The target was a bAvd-like domain-containing protein from Bacteria candidate phyla.

Target sequence: MNIVPHIPKGARYTIGARIENKLLDLLELGYIAYFSKKENKIEKVSECIFLLDTIKFIIPVAWDAKFVSHKQFEEISLKLEEIGRMLGGWKNKLENPEKKNRDFS

Starting minibinder sequence: MSEIEKKFEEMEKLLKEIEKVPPEEAKKLRMKIALLTLESLELPMKSGDEKEFKKTLKRLIKIMKKVRKMAKKFEEEEEEEEEEEQ

Here is the predicted structure of the unmutated complex.
């Protein structure tokens, strides 16, 4: 992942565009994580969780700046929490695979 | 029509509407697409359907790339309009 942390024009670039860009980054990273080799998947899923958490912190700022409505803020925040729980579950399964059970078939 | 396919149909409809509305309304429509993107991603993650997850991710990436392109285009047009007025 190649991130360039530039804030070129203060208030000229809307917080909404940042949310959209970060969401796209999350989708691309999730695609990479899904197709990563087993030894790399945990790291990539952790990167997805971090990126999702970044979006979670941006959303309240966008609401405070009136870029998103209260309803949009609530709906998006709820979905980010739900997806975060599923990513966390995915990571836990990778870290504690049931296949280490002695059932060999 | 599947629930995921209904959501993609709605997102494509919103993409067309964005081209026809003022910038402030376009921003609202783009956020609606973002919400639909999250909802569409959630469905195969819940079901554990790996084929649907892969297919859905690919489609969502295409849609969000269009959203990013439209958002960037609006920002460029706003800068040009300010220069012309001033």
């Amino acid at each position: 992942m190649n991130i360039v942390p530039h804030i070129p024009k203060g208030a000229r670039y809307t917080i909404g565009a940042r949310i959209e860009n970060k969401l796209l980054d999350l989708l691309e990273l999730g695609y990479i994580a899904y197709f990563s080799k087993k030894e790399n998947k945990i790291e990539k899923v952790s990167e997805c969780i971090f990126l999702l958490d970044t979006i979670k912190f941006i959303i309240p700022v966008a609401w405070d700046a009136k870029f998103v409505s209260h309803k949009q803020f609530e709906e998006i925040s709820l979905k980010l929490e739900e997806i975060g729980r599923m990513l966390g579950g995915w990571k836990n399964k990778l870290e504690n695979p049931e296949k280490k059970n002695r059932d060999f078939s | 029509m599947s629930e995921i396919e209904k959501k993609f149909e709605e997102m494509e409809k919103l993409l067309k509407e964005i081209e026809k509305v003022p910038p402030e309304e376009a921003k609202k429509l783009r956020m609606k697409i973002a919400l639909l993107t999250l909802e569409s991603l959630e469905l195969p993650m819940k079901s554990g359907d790996e084929k649907e997850f892969k297919k859905t991710l690919k489609r969502l990436i295409k849609i969000m790339k269009k959203v990013r392109k439209m958002a960037k285009k609006f920002e460029e047009e706003e800068e040009e309009e300010e220069e012309e007025e001033q």

All structures and effects on binding described here were computed, and none was measured in an experiment.

The first mutant was A34S+L35P+L57R+I61V. On binder helix 2, A34 had grazed target L23, and L35 had rested on target E75 and I76. On helix 3, L57 and I61 had both covered target L27 and Y31. The mutant was predicted to perform far worse than the starting design, which remained the current lead. No reliable bound arrangement emerged. Proline may have distorted helix 2, or arginine may have brought charge into a nonpolar patch.

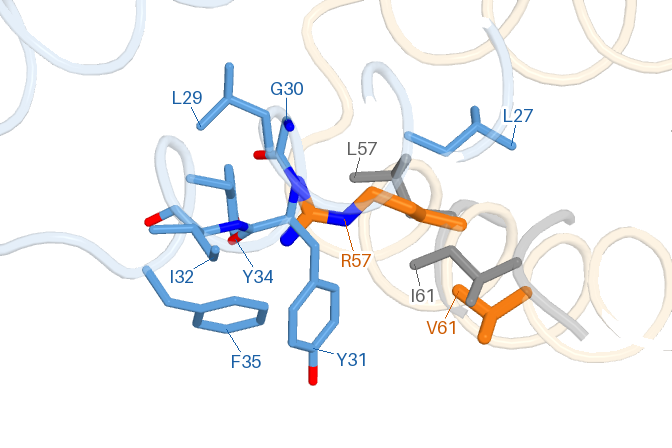
L57R and I61V are laid onto the earlier pose near target L27 and Y31, with old side chains gray, new ones orange and target residues blue. Throughout, dashed lines are the polar contacts of just the one model drawn; the text goes by what most predictions agree on, which may be fewer bonds.

In K27M+M45A+M64H+K65R, binder K27 and M45 lay toward opposite ends of helix 2, the former on target F67 and the latter on target I83, M86 and L87. Binder M64 and K65, on helix 3, shared target L24. There was reason to expect neither stronger nor weaker binding, so the current lead stayed. The new methionine added target Y13 and G16, histidine hydrogen-bonded to target E20, and arginine paired with target E28, while alanine kept only target M86. Binder R30 also lost its salt bridge to target E20, so gains and losses may have cancelled.

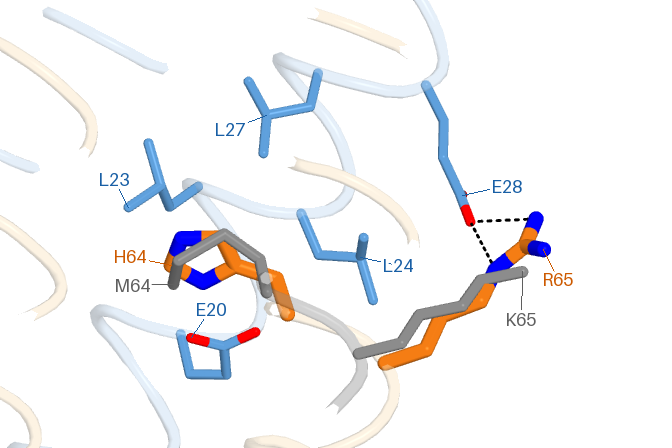
M64H and K65R are shown with target E20, L24 and E28.

K27L changed only the helix 2 lysine lying against target F67. Bearing this mutation, the binder was predicted to bind far more strongly, and it became the current lead. Leucine kept the F67 contact, and nearby binder P23 settled onto target Y13. A nonpolar side chain probably suited the aromatic ring better than lysine, whose charge is costly to shield from water.

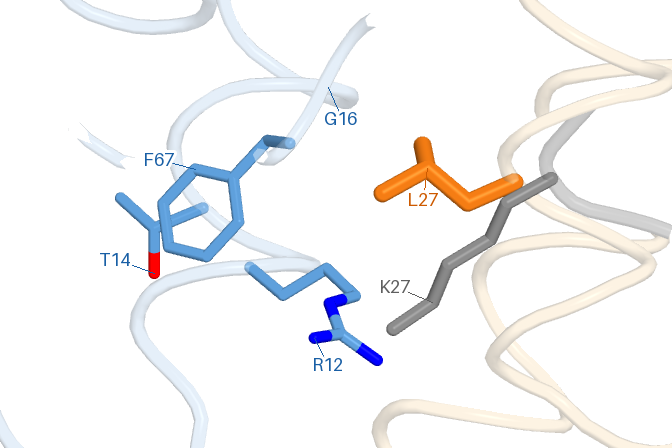
K27L is shown with target R12, G16 and F67.

A34R+L60Y+I61H+V67K altered the helix 2 alanine near target L23 and three helix 3 residues that together touched target E20, L24, L27 and E28. The binder's modelled hold loosened greatly, and K27L remained the current lead. The complex was too uncertain to read contacts from, but larger, more polar side chains plausibly crowded a closely fitted surface.

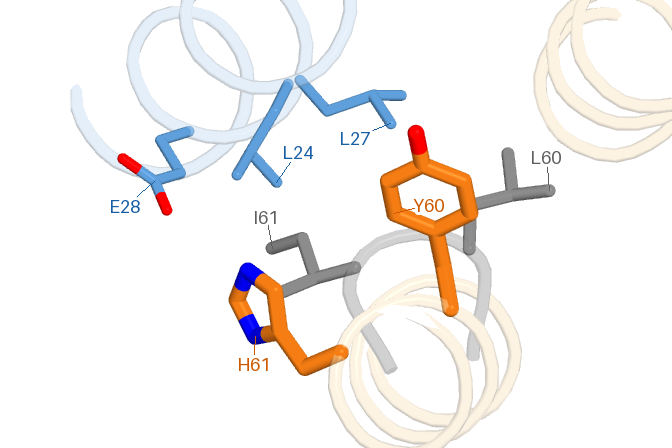
I61H and L60Y appear beside target L24, L27 and E28.

Next came L38G+L41D+K54Q+E82Y. On helix 2, binder L38 had nestled against target K79, L80 and I83, while binder L41 skimmed target L27 and I83. On helix 3, binder K54 had met target Y31 and F35, and binder E82 had scarcely reached target K9. Swapping these in was expected to leave a much weaker binder, and the mutant was dropped. It had no dependable placement on the target. Losing the leucines probably removed hydrophobic packing, and glycine also tends to destabilize helices.

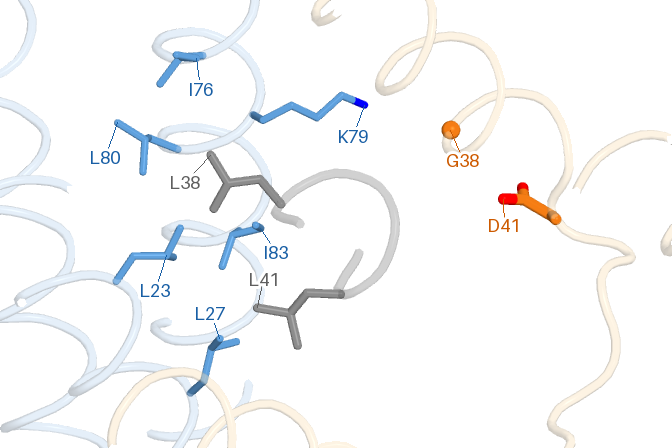
L38G and L41D are laid onto the earlier pose near target L27, K79, L80 and I83.

E42D shortened a helix 2 glutamate that had lain against target K79, E82 and M86 and formed a salt bridge with the lysine. The mutation was predicted to be detrimental and was not kept. Aspartate preserved the bridge and stayed near the like charge of target E82, but lost the packing, while binder M45 slipped off target I83. With charge unchanged, reach appeared to matter.

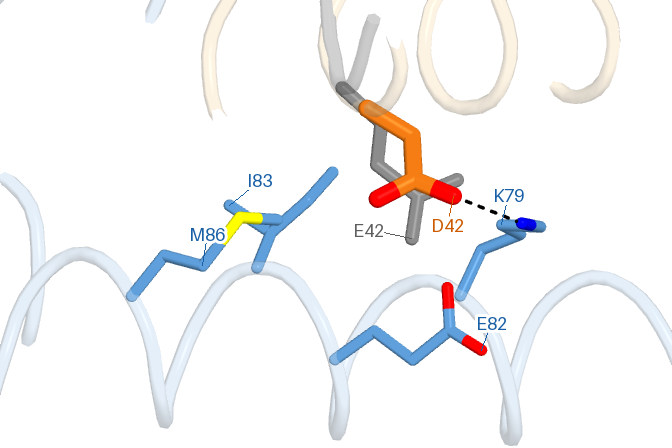
E42D is shown with target K79, E82 and M86.

K54E reversed the charge of the helix 3 lysine resting on target Y31 and F35. In the predictions, this mutant performed on par with the current lead and did not replace it. Glutamate only brushed target Y31, suggesting that the lysine's packing had contributed little.

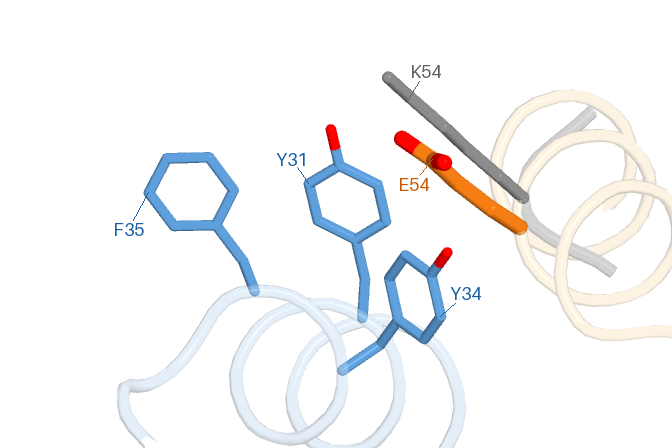
K54E appears beside target Y31, Y34 and F35.

In L27W+V67Y+R68K+E81Q, binder L27 had touched target F67. On helix 3, binder V67 had leaned on target E20, binder R68 had engaged target A17, E20 and N21, and binder E81 had no lasting contact. There was reason to expect much weaker binding, so the current lead stood. Tryptophan reached target R12 as well as F67, and tyrosine hydrogen-bonded to target E20, but lysine lacked the arginine's salt bridge and hydrogen bond. That loss or the added aromatic bulk could have been responsible.

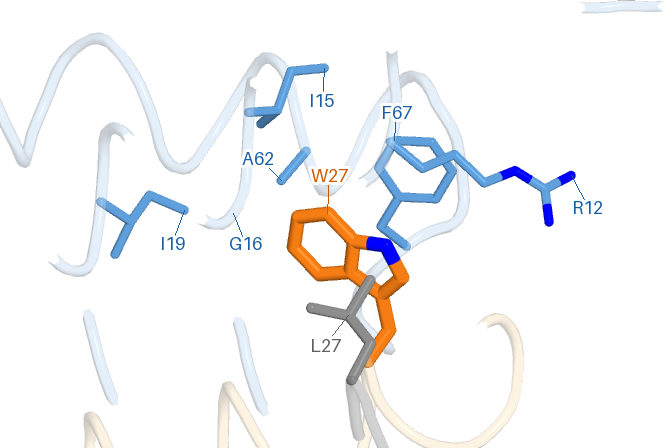
L27W is shown with target R12, G16 and F67.

E24N+L27V+K54E+F74E replaced the binder's leucine on target F67 and its lysine on target Y31 and F35. Binder E24, early in helix 2, had only grazed target Y13, and binder F74, on helix 3, had no steady partner. With these mutations, the binder was computed to bind far less strongly, and none was kept. Valine still met target F67, but the other new residues made no steady contact, and binder R68 lost packing on target A17 and E20. Since K54E alone had been neutral, suspicion fell on the other mutations or their combination.

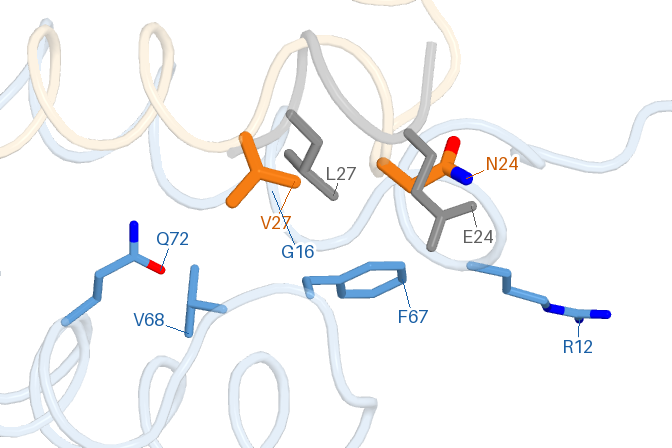
L27V and E24N appear with target R12, G16 and F67.

T37Y+M45Y+E50M+M64Q spanned both contacting helices. Binder T37 had touched target L23 and L27, and binder M45 the patch around target M86. Binder E50 had hydrogen-bonded to target Y34, and binder M64 had covered target E20, L23 and L24. The predicted hold loosened sharply, leaving the current lead in place. With no trustworthy complex to inspect, oversized tyrosines and a polar glutamine facing leucines were only possible explanations.

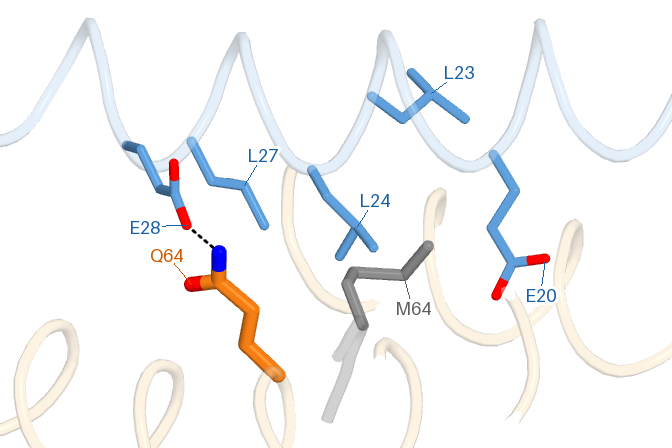
M64Q is shown with target E20, L23 and L24.

V67E replaced the helix 3 valine that leaned on target E20. The swap was expected to leave a weaker binder and was set aside. Glutamate still touched E20, putting negative charges side by side, and neighboring binder R68 lost its packing on target A17 and E20. Repulsion was the likely cause.

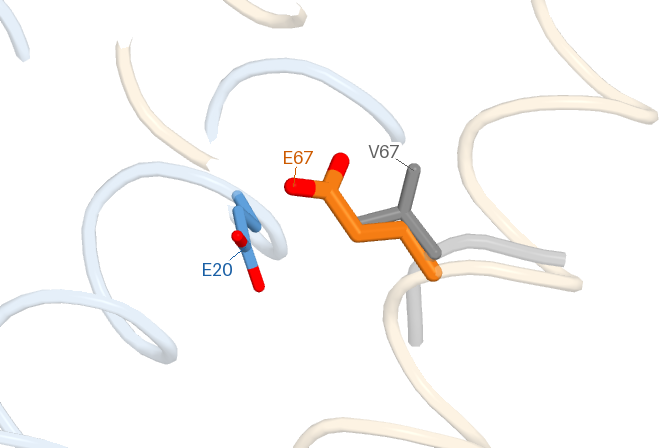
V67E appears beside target E20.

In K28T+M31K+L57F+K58Y, binder K28 on helix 2 had made a backbone hydrogen bond with target Q72, and binder M31 had lain on target I19, E20 and V68. Binder L57 and K58 had shared target Y31. The set was predicted to harm binding and was not carried forward. Threonine lost contact, and lysine traded the methionine's partners for target F67. Phenylalanine added target G30, while tyrosine hardly reached target Y31. Lost nonpolar packing at binder position 31 was one plausible contributor.

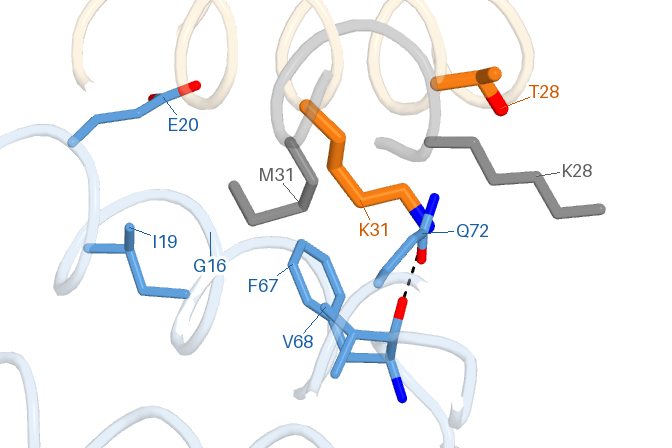
M31K and K28T are shown with target I19, F67, V68 and Q72.

R30F exchanged the helix 2 arginine that lay against target E20 and formed a salt bridge with it. This mutant was predicted to perform far worse than the current lead and was discarded. Phenylalanine still touched E20 but could not balance its charge. Covering a carboxylate while removing its partner probably explained much of the loss.

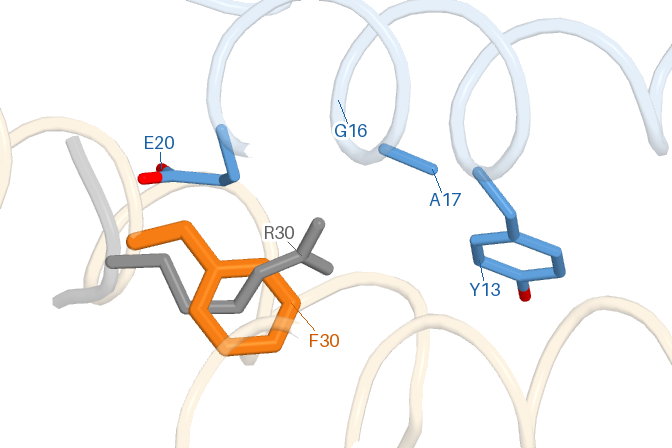
R30F appears with target G16, A17 and E20.

E85R reversed a charge at the binder's C-terminal end, where the glutamate had made no steady target contact. There was reason to expect essentially unchanged binding, and the current lead was retained. Arginine found no lasting partner either, as would be expected outside the interface.

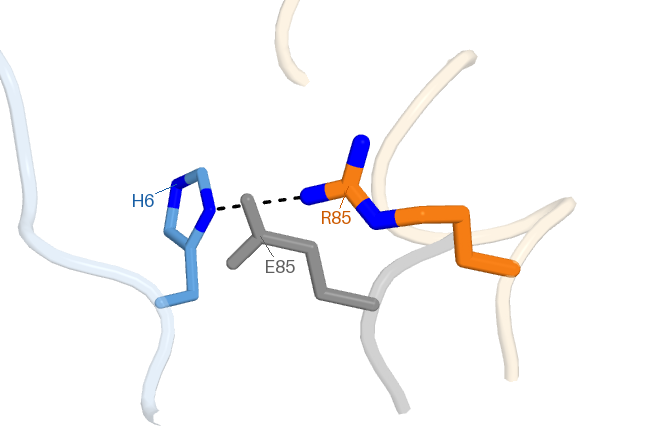
E85R is shown with target H6, with the old binder laid onto the new pose.

M31I put a branched side chain in place of the helix 2 methionine on target I19, E20 and V68. Bearing it, the binder was predicted to bind with about the same strength, so methionine stayed. Isoleucine kept only target V68, suggesting that a nonpolar contact there could suffice.

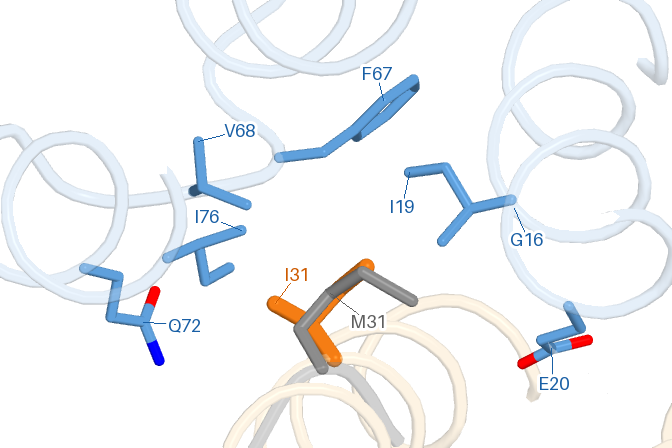
M31I appears among target I19, E20 and V68.

R68Y replaced the helix 3 arginine that rested on target A17, formed a salt bridge with target E20 and hydrogen-bonded to target N21. The modelled hold loosened, and the mutation was not kept. Tyrosine merely lay against N21. As at binder position 30, an aromatic ring seemed a poor substitute for a positive charge near target E20.

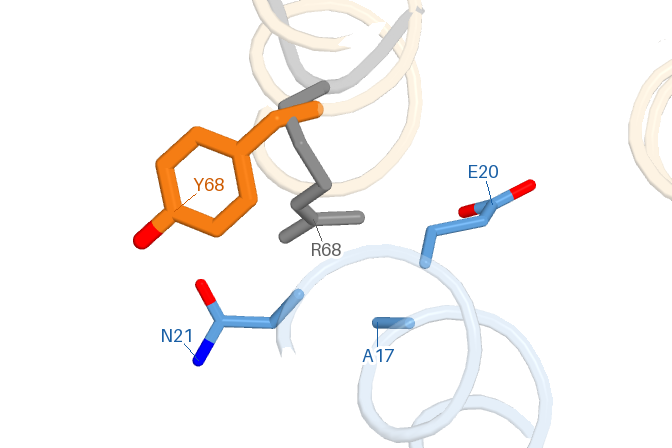
R68Y is shown with target A17, E20 and N21.

R30Y+K54M+L57H+R68Y changed both binder arginines paired with target E20, along with two helix 3 residues on target Y31. These swaps were expected to leave a far weaker binder, and the current lead stood. Methionine spread across target Y31, Y34 and F35, and histidine kept the leucine's partners. Both tyrosines touched the target too, but the salt bridges were gone. In line with the single arginine mutants, packing apparently could not make up for lost charge pairing.

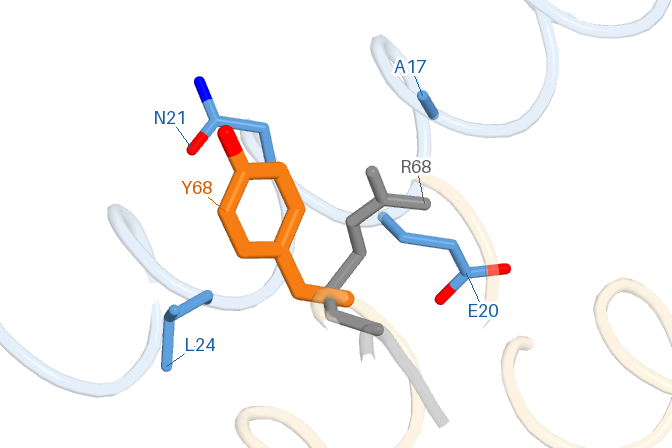
R68Y appears with target A17, E20, N21 and L24.

In A34V+E39Q+K65R+E75L, binder A34 had grazed target L23, and binder E39, also on helix 2, had touched target K79. On helix 3, binder K65 had lain on target L24 and paired with target E28, while binder E75 skimmed target Y13 and A17. The combination was predicted to benefit binding and became the current lead. Valine fitted against target I19 and L23, and leucine against target Y13, while glutamine and arginine kept their predecessors' contacts. Binder E24 and L27 also gained contacts with target Y13. Filling loosely packed spots with modest nonpolar groups probably helped, although no mutation was tested alone.

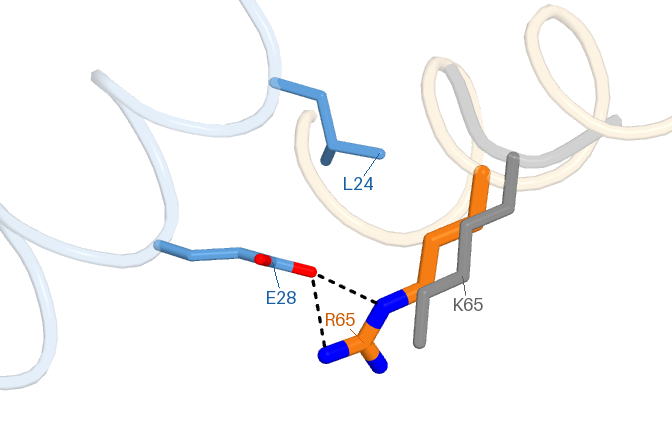
K65R is shown with target L24 and E28.

E24Y+M31W+K46N+I61H was made from that design. Binder E24 had formed a salt bridge with target R12 and a backbone hydrogen bond with target Y13, and binder M31 had touched target G16, E20, F67 and V68. Binder K46 had met target M86, and binder I61 had covered target L27, E28 and Y31. The mutant was predicted to perform far worse than the current lead and was dropped. Tyrosine lost the glutamate's polar bonds, asparagine kept target M86, and histidine hydrogen-bonded to target E28 but left target L27 and Y31. Tryptophan reached as far as target I59 and A62, yet binder L27 and K28 came off target F67. Its bulk may have displaced useful neighbors.

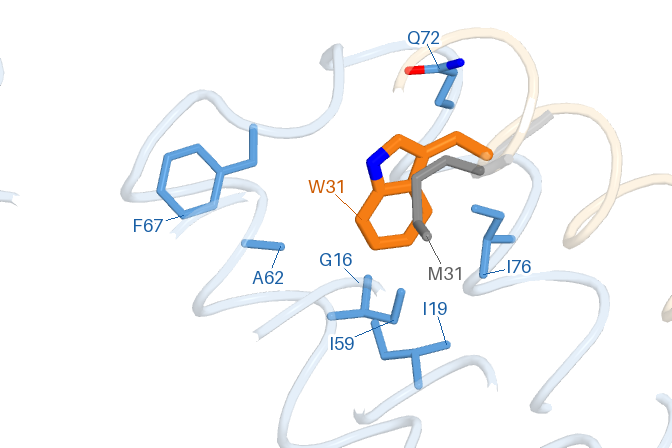
M31W appears among target I19, I59, A62 and I76.

The best design overall was K27L+A34V+E39Q+K65R+E75L, which had a confidently modelled interface and was predicted to bind far better than the start.

Final sequence: MSEIEKKFEEMEKLLKEIEKVPPEEALKLRMKIVLLTLQSLELPMKSGDEKEFKKTLKRLIKIMRKVRKMAKKFLEEEEEEEEEEQ

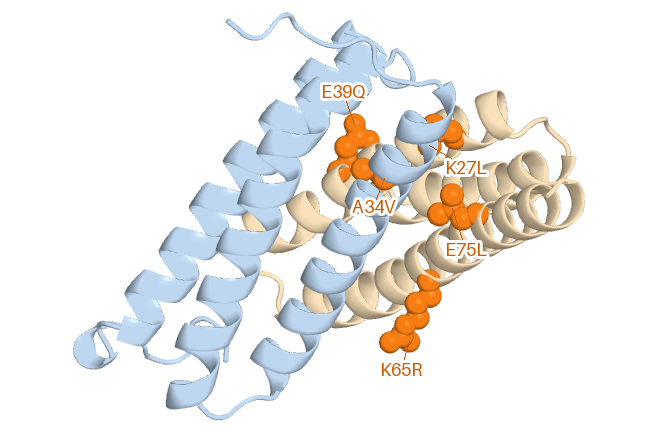
The final complex is shown with the target pale blue, the binder pale orange and side chains that differ from the start as orange spheres.

The predictions favored a binder that laid two helices across the target's nonpolar patches and supplied positive charge beside target E20. Single mutations gave the clearest evidence: leucine at binder position 27 against target F67, arginine at binder position 30 paired with target E20, and glutamate rather than the shorter aspartate at binder position 42 beside target K79. They also favored the binder's uncharged V67 and its R68, although that arginine rested on target N21 and L24 in the final model, without its earlier salt bridge.

Support for the remaining positions came mostly from contacts and combined mutations, and was less certain. On helix 2, the binder's medium-sized nonpolar M31, V34, L35, L38 and M45 covered a strip that included target V68, I19, L23, I76, I83 and M86. On helix 3, binder L57, I61 and M64 covered target L23, L24, L27 and Y31, binder L75 met target Y13, and binder R65 paired with target E28. Binder positions 54 and 85 tolerated charge reversal, and position 31 accepted isoleucine.

The predictions argued against placing an acid next to target E20 or trading the nearby arginines for aromatic rings. More tentatively, they disfavored proline or glycine within helix 2, and charged or very bulky groups in the nonpolar contact strips. Matching size and charge to the local surface appeared to matter more than simply touching more of the target.